Q: The target is 6,7-dimethyl-8-ribityllumazine synthase 1 from Brucella melitensis biotype 1.

Target sequence: MEFLMSKHEADAPHLLIVEARFYDDLADALLDGAKAALDEAGATYDVVTVPGALEIPATISFALDGADNGGTEYDGFVALGTVIRGETYHFDIVSNESCRALTDLSVEESIAIGNGILTVENEEQAWVRARREDKDKGGFAARAALTMIGLRKKFGA

Starting minibinder sequence: SDDDDEERGNRSYESAYELAQEFLDFMRERGLDTGISQEDYFEIAFDYAYDNGLRDDQALVATLIVMQQHFGDDLNEEDFLEFALRARERR

A model of the two together, with the target as the first chain:
């Protein structure tokens, strides 16, 4: 199949999906959506699993450092995870600090990150957002990353 | 030159996150975040980021971030690309 899509090797983006699997079933749904969107675009990707949303920004940072030292170079990133309110201040810390770290990383390094980390009040809200037939936030995050990759190329980044 | 680019890209705010939150507050306080098209929102956000010292590539990323926060599921990805292309052509 890759041979039949030979044009994509020169122009096709290669992404890293960094997924937090605190909730396995929700993580599966988010990942399915992200993969479907990337597959449809002819993109290629690797998947890395981390324990929680707080670990996602550091993992992207590790990948960027790795690329500087001869590791895999990624055109963009997709962050996937679910944070559901169930504790008083732990939810707020995880939600706010992961969002802050991703925003700072994205802008300061000028990298394409599609943010698919769900921060929700309950499991029902998470499922509506994770399901491909509903809001498909995994697919949305992947498409956002692809959009940013394309825009960086057009801006000469 | 390179020094100008680094200075522009490094400045005004503690972090890109704080700049994004300030922009979102700015839009809300001015009543600019309701009844506005995504194209108009883009232009305001991009200009705001640029005026606060971000380079074009950084401003584009920051603009996407605030638009994702504001529009959520309603953000039209293809339209965003067109807005960015028009912004580049005006420069």
């Amino acid at each position: 199949m890759e041979f039949l899509m030979s044009k994509h090797e020169a122009d096709a983006p290669h992404l890293l999906i960094v997924e937090a699997r605190f909730y396995d079933d929700l993580a599966d749904a988010l990942l399915d959506g992200a993969k479907a969107a990337l597959d449809e675009a002819g993109a290629t990707y690797d998947v890395v699993t981390v324990p929680g949303a707080l670990e996602i920004p550091a993992t992207i940072s590790f990948a960027l450092d790795g690329a500087d030292n001869g590791g895999t170079e990624y055109d963009g990133f997709v962050a996937l995870g679910t944070v559901i309110r169930g504790e008083t201040y732990h939810f707020d810390i995880v939600s706010n600090e992961s969002c802050r770290a991703l925003t700072d990383l994205s802008v300061e390094e000028s990298i394409a990150i599609g943010n698919g980390i769900l921060t929700v009040e309950n499991e029902e809200q998470a499922w509506v957002r994770a399901r491909r037939e509903d809001k498909d936030k995994g697919g949305f995050a992947a498409r956002a990353a692809l959009t940013m990759i394309g825009l960086r190329k057009k801006f000469g980044a | 030159s390179d020094d100008d680019d680094e200075e522009r890209g490094n400045r005004s705010y503690e972090s890109a996150y704080e700049l994004a939150q300030e922009f979102l507050d700015f839009m809300r306080e001015r009543g600019l975040d309701t009844g506005i098209s995504q194209e108009d929102y883009f232009e305001i956000a991009f200009d705001y980021a640029y005026d606060n010292g971000l380079r074009d590539d950084q401003a584009l990323v920051a603009t996407l971030i605030v638009m994702q926060q504001h529009f959520g599921d309603d953000l039209n990805e293809e339209d965003f690309l067109e807005f960015a292309l028009r912004a580049r052509e005006r420069r």

All structures and binding outcomes here are computed, not measured.

What happens with Gln69Phe in the binder's helix 4 and Leu75Trp in the following loop?

A: The pair is predicted to be strongly deleterious. Gln69 only grazes target Cys99, and Leu75 target Phe140. The aromatic replacements may be too bulky, but the candidate has no reliable modelled pose to confirm this. The start remains the working design.

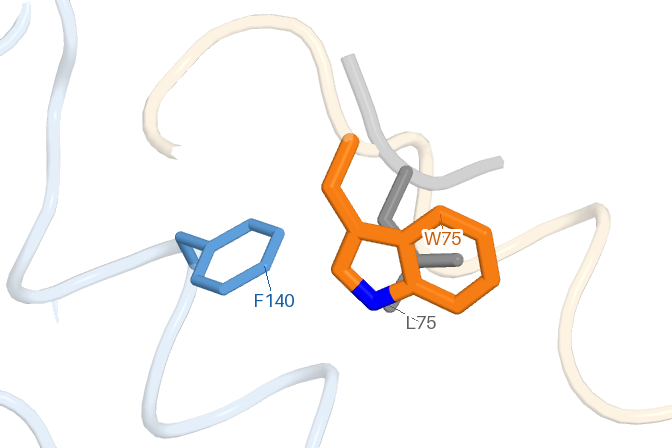
Leu75Trp is shown near target Phe140, with the old side chain gray, the new one orange and the target blue. Here and below, any dashes link polar atoms that lie close in one sampled model; the discussion ignores those that don't recur across predictions.

Q: What about Asp57Leu and Val61Ile, both in helix 4?

A: They are predicted to strengthen binding greatly, and both enter the working design. Position 57 trades a hydrogen bond with target Ser110 for packing against it. Ile61 keeps valine's contacts with target Ser106 and Val107 and meets Ser110 in place of Met148. Extra nonpolar surface probably suits this patch, though neither substitution can be credited alone.

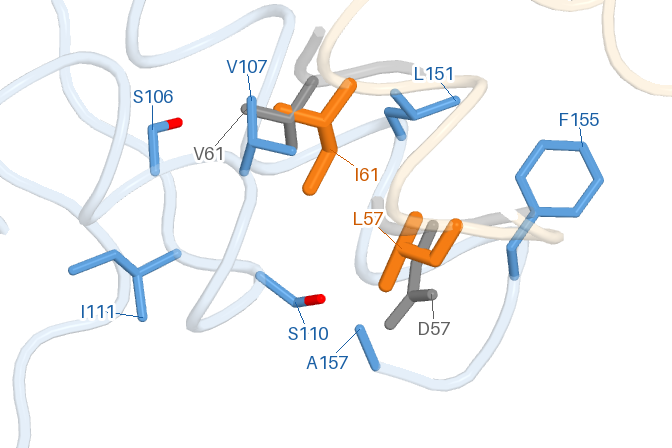
Val61Ile and Asp57Leu appear with target Ser106, Val107, Ser110, Leu151 and Phe155.

Q: How does Ala62Val, in the same helix, fare?

A: It is computed to be unfavorable, so alanine stays. Either side chain only brushes target Val107, but binder Leu54, Leu60 and Ile61 lose contact with target Val107, Leu151 and Ser110, respectively. Valine branches close to the backbone, which may unsettle the helix.

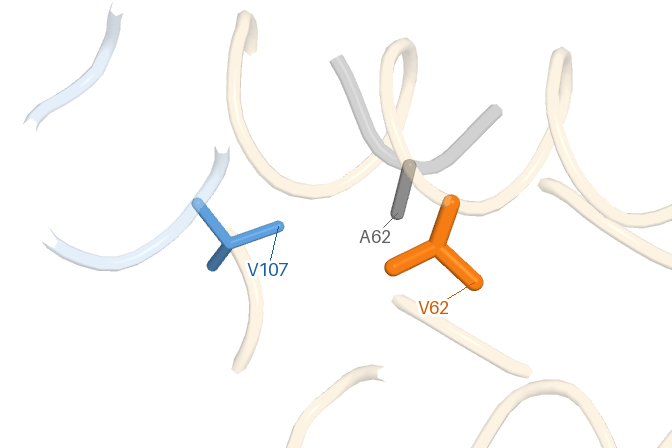
Ala62Val is shown beside target Val107.

Q: And Ser15Asn in a loop, with Gln68Ile in helix 4 and Arg88Leu in helix 5?

A: This candidate is predicted to weaken binding sharply and is dropped. Gln68 hydrogen-bonds to the backbone of target Ala144, which the isoleucine side chain cannot do; it rests against target Phe140 instead. Position 15 stays peripheral, and position 88 still meets target Phe155. The lost bond is one plausible cause.

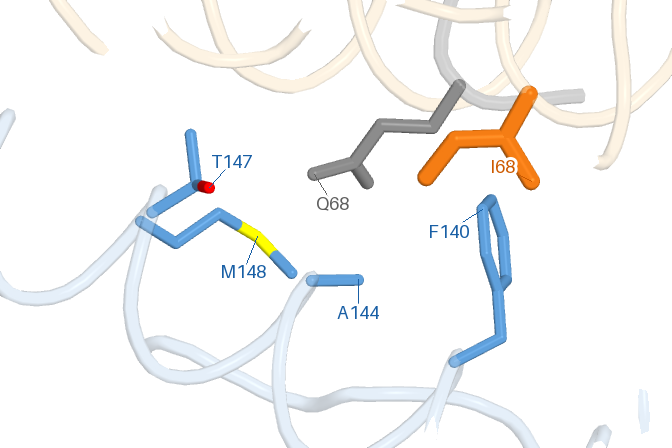
Gln68Ile is drawn with target Phe140, Ala144, Thr147 and Met148.

Q: What if Arg88Leu comes with Tyr17Arg in helix 2 and Asp73Val in a loop?

A: That is computed to be highly unfavorable, and none is kept. In the working design, Tyr17 lies against target Cys99, Arg100 and Thr103, while Asp73 forms a salt bridge with target Arg143. No dependable pose emerges for the candidate, but Arg17 might repel target Arg100, and valine cannot form a salt bridge.

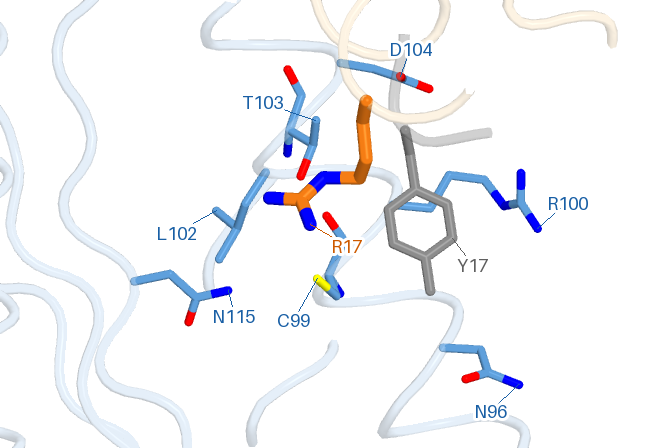
Tyr17Arg is laid onto the earlier design's pose, near target Cys99, Arg100, Thr103 and Asp104.

Q: What does Arg88Lys do alone?

A: It is predicted to be neutral. Both long, positively charged side chains lean on target Phe155, so arginine's guanidinium group seems dispensable. The working design keeps Arg88.

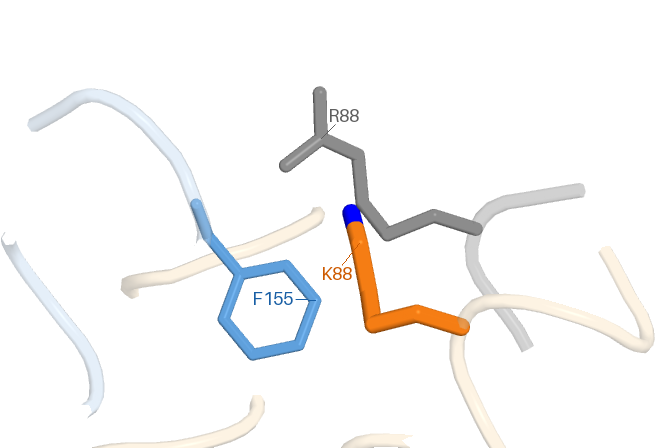
Arg88Lys appears next to target Phe155.

Q: How about Gln58Met in helix 4?

A: It is predicted to be severely deleterious, so Gln58 stays. Glutamine sits against target Val107, whereas the methionine candidate cannot be placed with confidence. The two are similar in size, suggesting that the polar amide matters; in the starting design it hydrogen-bonds to the backbone of Val107.

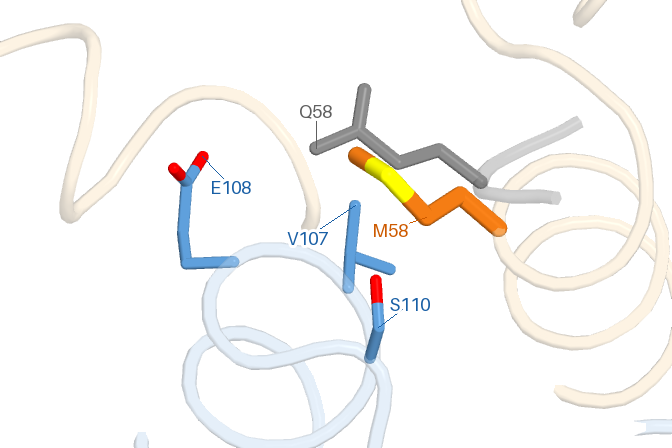
Gln58Met is shown with target Val107, Glu108 and Ser110.

Q: And Leu60Ala, two residues along?

A: It is computed to be highly favorable and joins the working design. Alanine touches target Leu151 and Phe155 just as leucine does, so the contacts do not explain the gain. Perhaps the smaller side chain lets helix 4 settle more comfortably against these bulky residues.

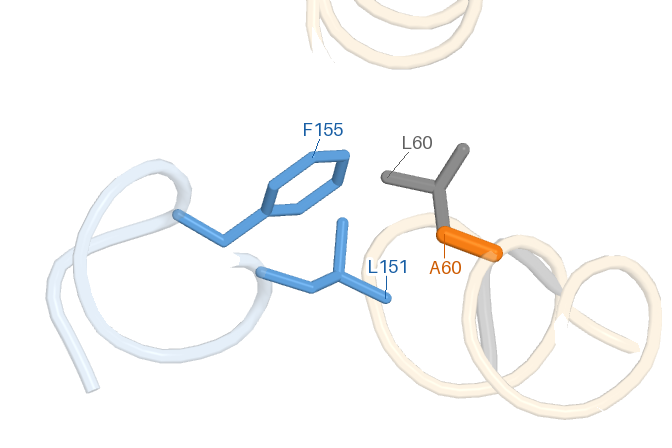
Leu60Ala is drawn opposite target Leu151 and Phe155.

Q: With Ala60 in place, what does Ala62Val do?

A: It is again predicted to weaken binding and is set aside. Position 62 still only skims target Val107, while binder Leu54 loses that residue and Ala60 parts from target Leu151 and Phe155. New salt bridges from binder Asp73 to target Lys135 and Lys137 apparently do not compensate.

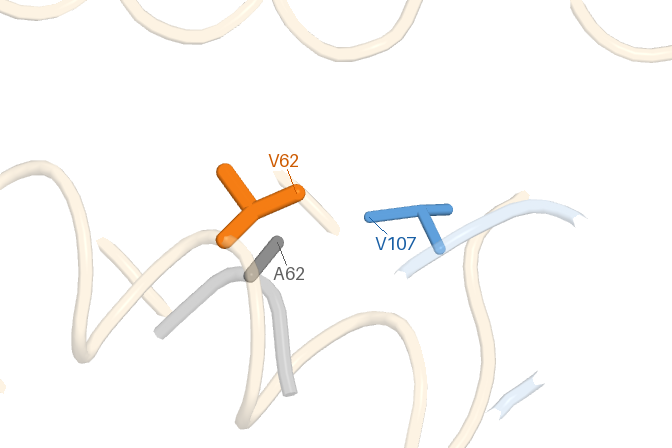
Ala62Val appears alongside target Val107.

Q: What about Tyr17Gln with the loop substitutions Leu54Phe and Asp73Gln?

A: The set is computed to be unfavorable and is not adopted. Gln17 hydrogen-bonds to target Thr103 but lacks tyrosine's contact with Cys99, while Phe54 meets target Val107 as leucine does. Position 73 exchanges its salt bridge to target Arg143 for a hydrogen bond to the Lys135 backbone, and binder Glu18 loses its bridge to target Arg100. The missing ring and charge pairs could each contribute.

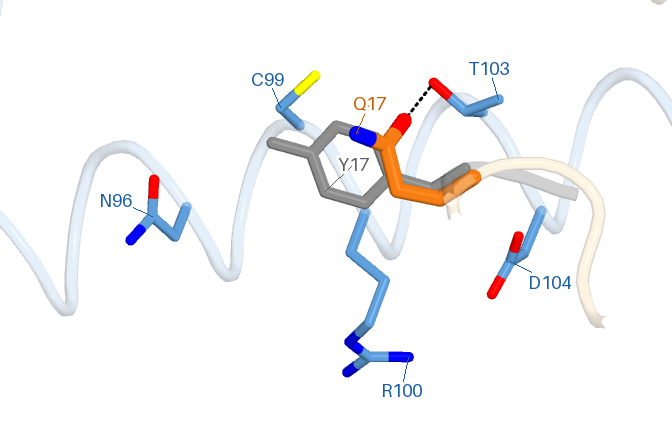
Tyr17Gln is shown among target Asn96, Cys99, Arg100, Thr103 and Asp104.

Q: How do Gln58Glu, Ala60Leu and Leu64Ala, all in helix 4, compare?

A: They are predicted to weaken binding greatly, leaving the working design unchanged. Leu64 spans target Thr147, Met148 and Leu151, but alanine reaches only Met148. Glu58 still meets target Val107, now with a negative charge, and Leu60 keeps target Phe155 but loses Leu151. Undoing the favorable Ala60 probably adds to the cost of thinner packing.

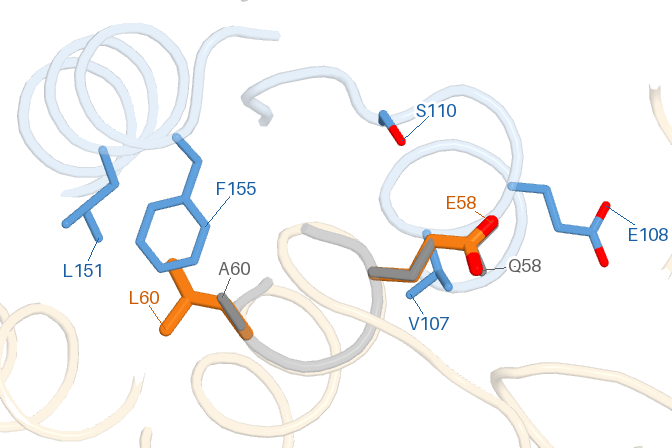
Gln58Glu and Ala60Leu appear with target Val107, Glu108, Ser110, Leu151 and Phe155.

Q: What comes of Asp56Leu, in the loop before helix 4, plus Arg88Lys?

A: The pair is predicted to be neutral and is not carried forward. Aspartate and leucine alike hardly reach target Phe155, and Lys88 preserves arginine's contact with that ring. Position 56 may be too peripheral for its chemistry to matter much.

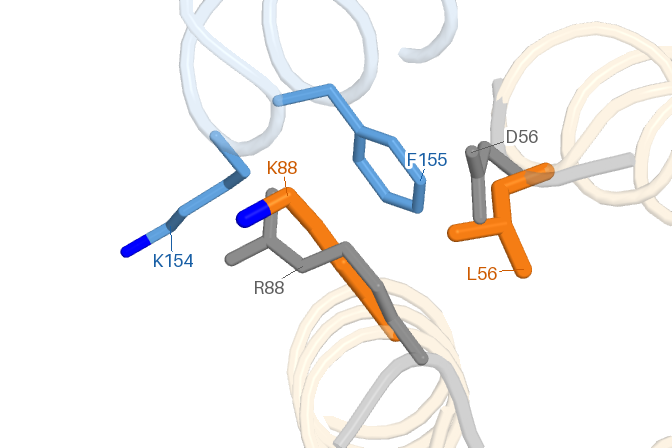
Arg88Lys and Asp56Leu are drawn near target Lys154 and Phe155.

Q: And Ala60Leu and Ala62Leu, with Ala84Ile in helix 5?

A: This candidate is computed to be very unfavorable and is discarded. Leu60 retains target Leu151 and Phe155, Leu62 reaches target Val107, and position 84 shifts from Phe155 to Leu151. Elsewhere, binder Leu57 loses target Ser110, and Gln68 loses its hydrogen bond to target Ala144. Crowding around Leu151 may displace helix 4.

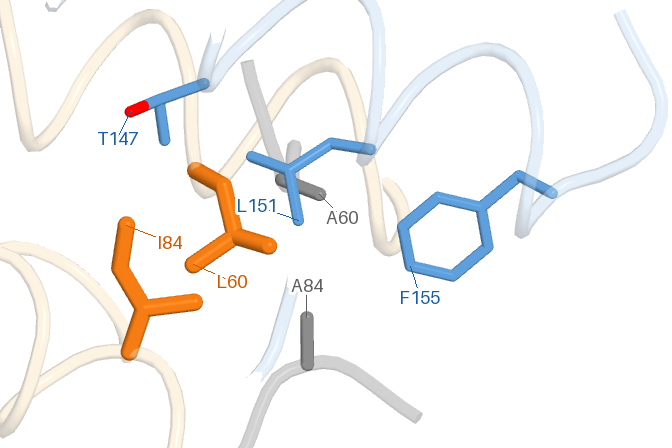
Ala60Leu and Ala84Ile are shown with target Thr147, Leu151 and Phe155.

Q: What if Ala62Leu is paired with Gln68Leu?

A: The predicted effect is neutral, so the working design stands. Leu62 makes fuller contact with target Val107. Leu68 gives up the hydrogen bond to target Ala144 but nestles against it and Phe140, so added packing may offset the loss. Tolerance of leucine at 62 also suggests that valine's problem is shape rather than size.

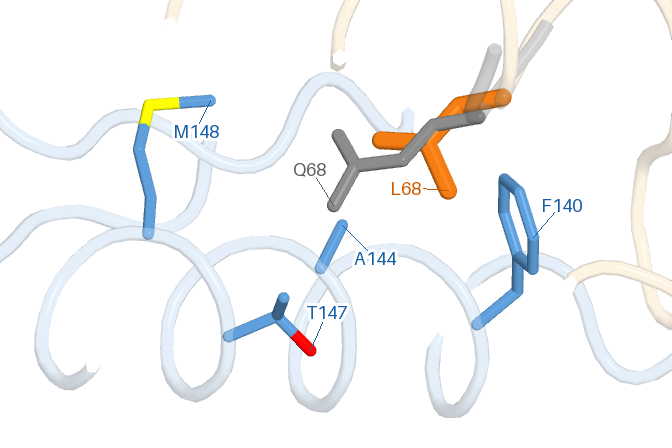
Gln68Leu appears among target Phe140, Ala144, Thr147 and Met148.

Q: How about Ala62Leu with Glu77Leu in a loop and Leu81Asp in helix 5?

A: The combination is predicted to be beneficial and becomes the working design. Glu77 touches target Thr147, whereas Leu77 lies against target Phe140, Arg143 and Ala144. Position 81 swaps packing with target Leu151 for a salt bridge to Lys154, and Leu62 only grazes target Val107. The new nonpolar cover and charge pairing are plausible contributors, though their shares cannot be separated.

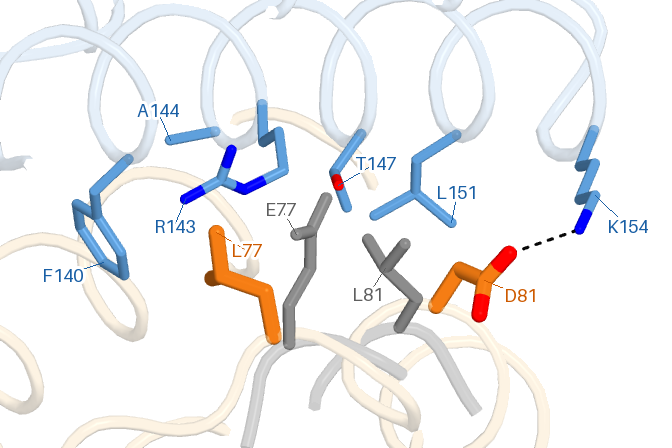
Glu77Leu and Leu81Asp are shown near target Phe140, Arg143, Ala144 and Lys154, with the old binder laid onto the new pose.

Q: What do Ile61Trp and Arg88Trp do?

A: They are predicted to be deleterious, and neither is retained. Trp61 keeps target Ser106, Val107 and Met148 but exchanges Ser110 for Ala112, while Trp88 stays on target Phe155. Binder Phe80 loses target Met148, hinting that a large ring at 61 disturbs nearby packing.

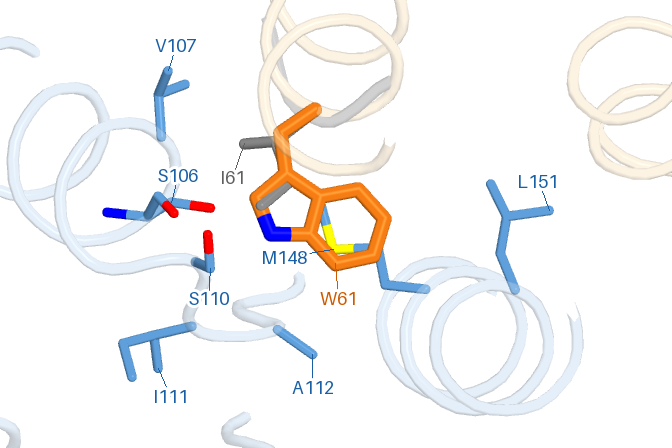
Ile61Trp is drawn with target Ser106, Val107, Ser110, Ala112 and Met148.

Q: And Arg8Gln in helix 1, with Ala60Arg and Leu64Ile?

A: These are computed to be strongly unfavorable and are left out. Beforehand, Arg8 has no consistent target contact, Ala60 lies just off target Met148, Leu151 and Phe155, and Leu64 rests on Met148. The candidate yields no trustworthy pose, so it is only an inference that a long, charged arginine at 60 fits this nonpolar patch poorly.

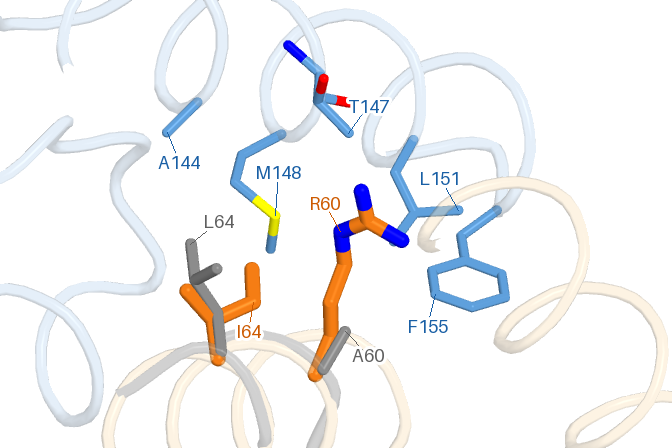
Leu64Ile and Ala60Arg are laid onto the earlier design's pose, near target Thr147, Met148, Leu151 and Phe155.

Q: Which design ranks highest overall?

A: The one carrying Asp57Leu, Leu60Ala, Val61Ile, Ala62Leu, Glu77Leu and Leu81Asp. It is predicted to bind far better than the start, with a confidently modelled interface.

Its sequence: SDDDDEERGNRSYESAYELAQEFLDFMRERGLDTGISQEDYFEIAFDYAYDNGLRDLQAAILTLIVMQQHFGDDLNLEDFDEFALRARERR

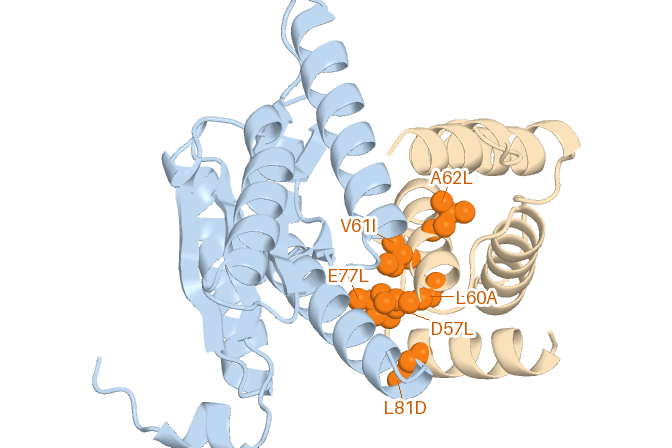
The whole final complex shows the target in pale blue and the binder in pale orange, with side chains that differ from the start as orange spheres.

Q: What does this target want from a binder?

A: The predictions favor a helix 4 with medium-sized nonpolar side chains at 57, 61 and 64, which together cover target Val107, Ser110, Met148 and Phe155. Single substitutions most clearly support a small alanine at 60 and glutamine at 58.

Around that core, on evidence from combined substitutions, they favor aromatic Tyr17 against target Cys99, Arg100 and Thr103, and nonpolar Leu77 on target Phe140. Acidic binder residues meet the target's positive charges: Glu18 with Arg100, Asp73 with Arg129 and Lys137, and Asp81 with Lys154. Binder Gln68 hydrogen-bonds to the target backbone, though leucine seems tolerated there, as do leucine at 56 and lysine at 88.

The predictions disfavor leucine at 60, methionine at 58 and valine at 62. Less certainly, since these come in groups, they argue against arginine at 17 or 60, alanine at 64, isoleucine at 68, and large aromatic rings at 61, 69 or 75.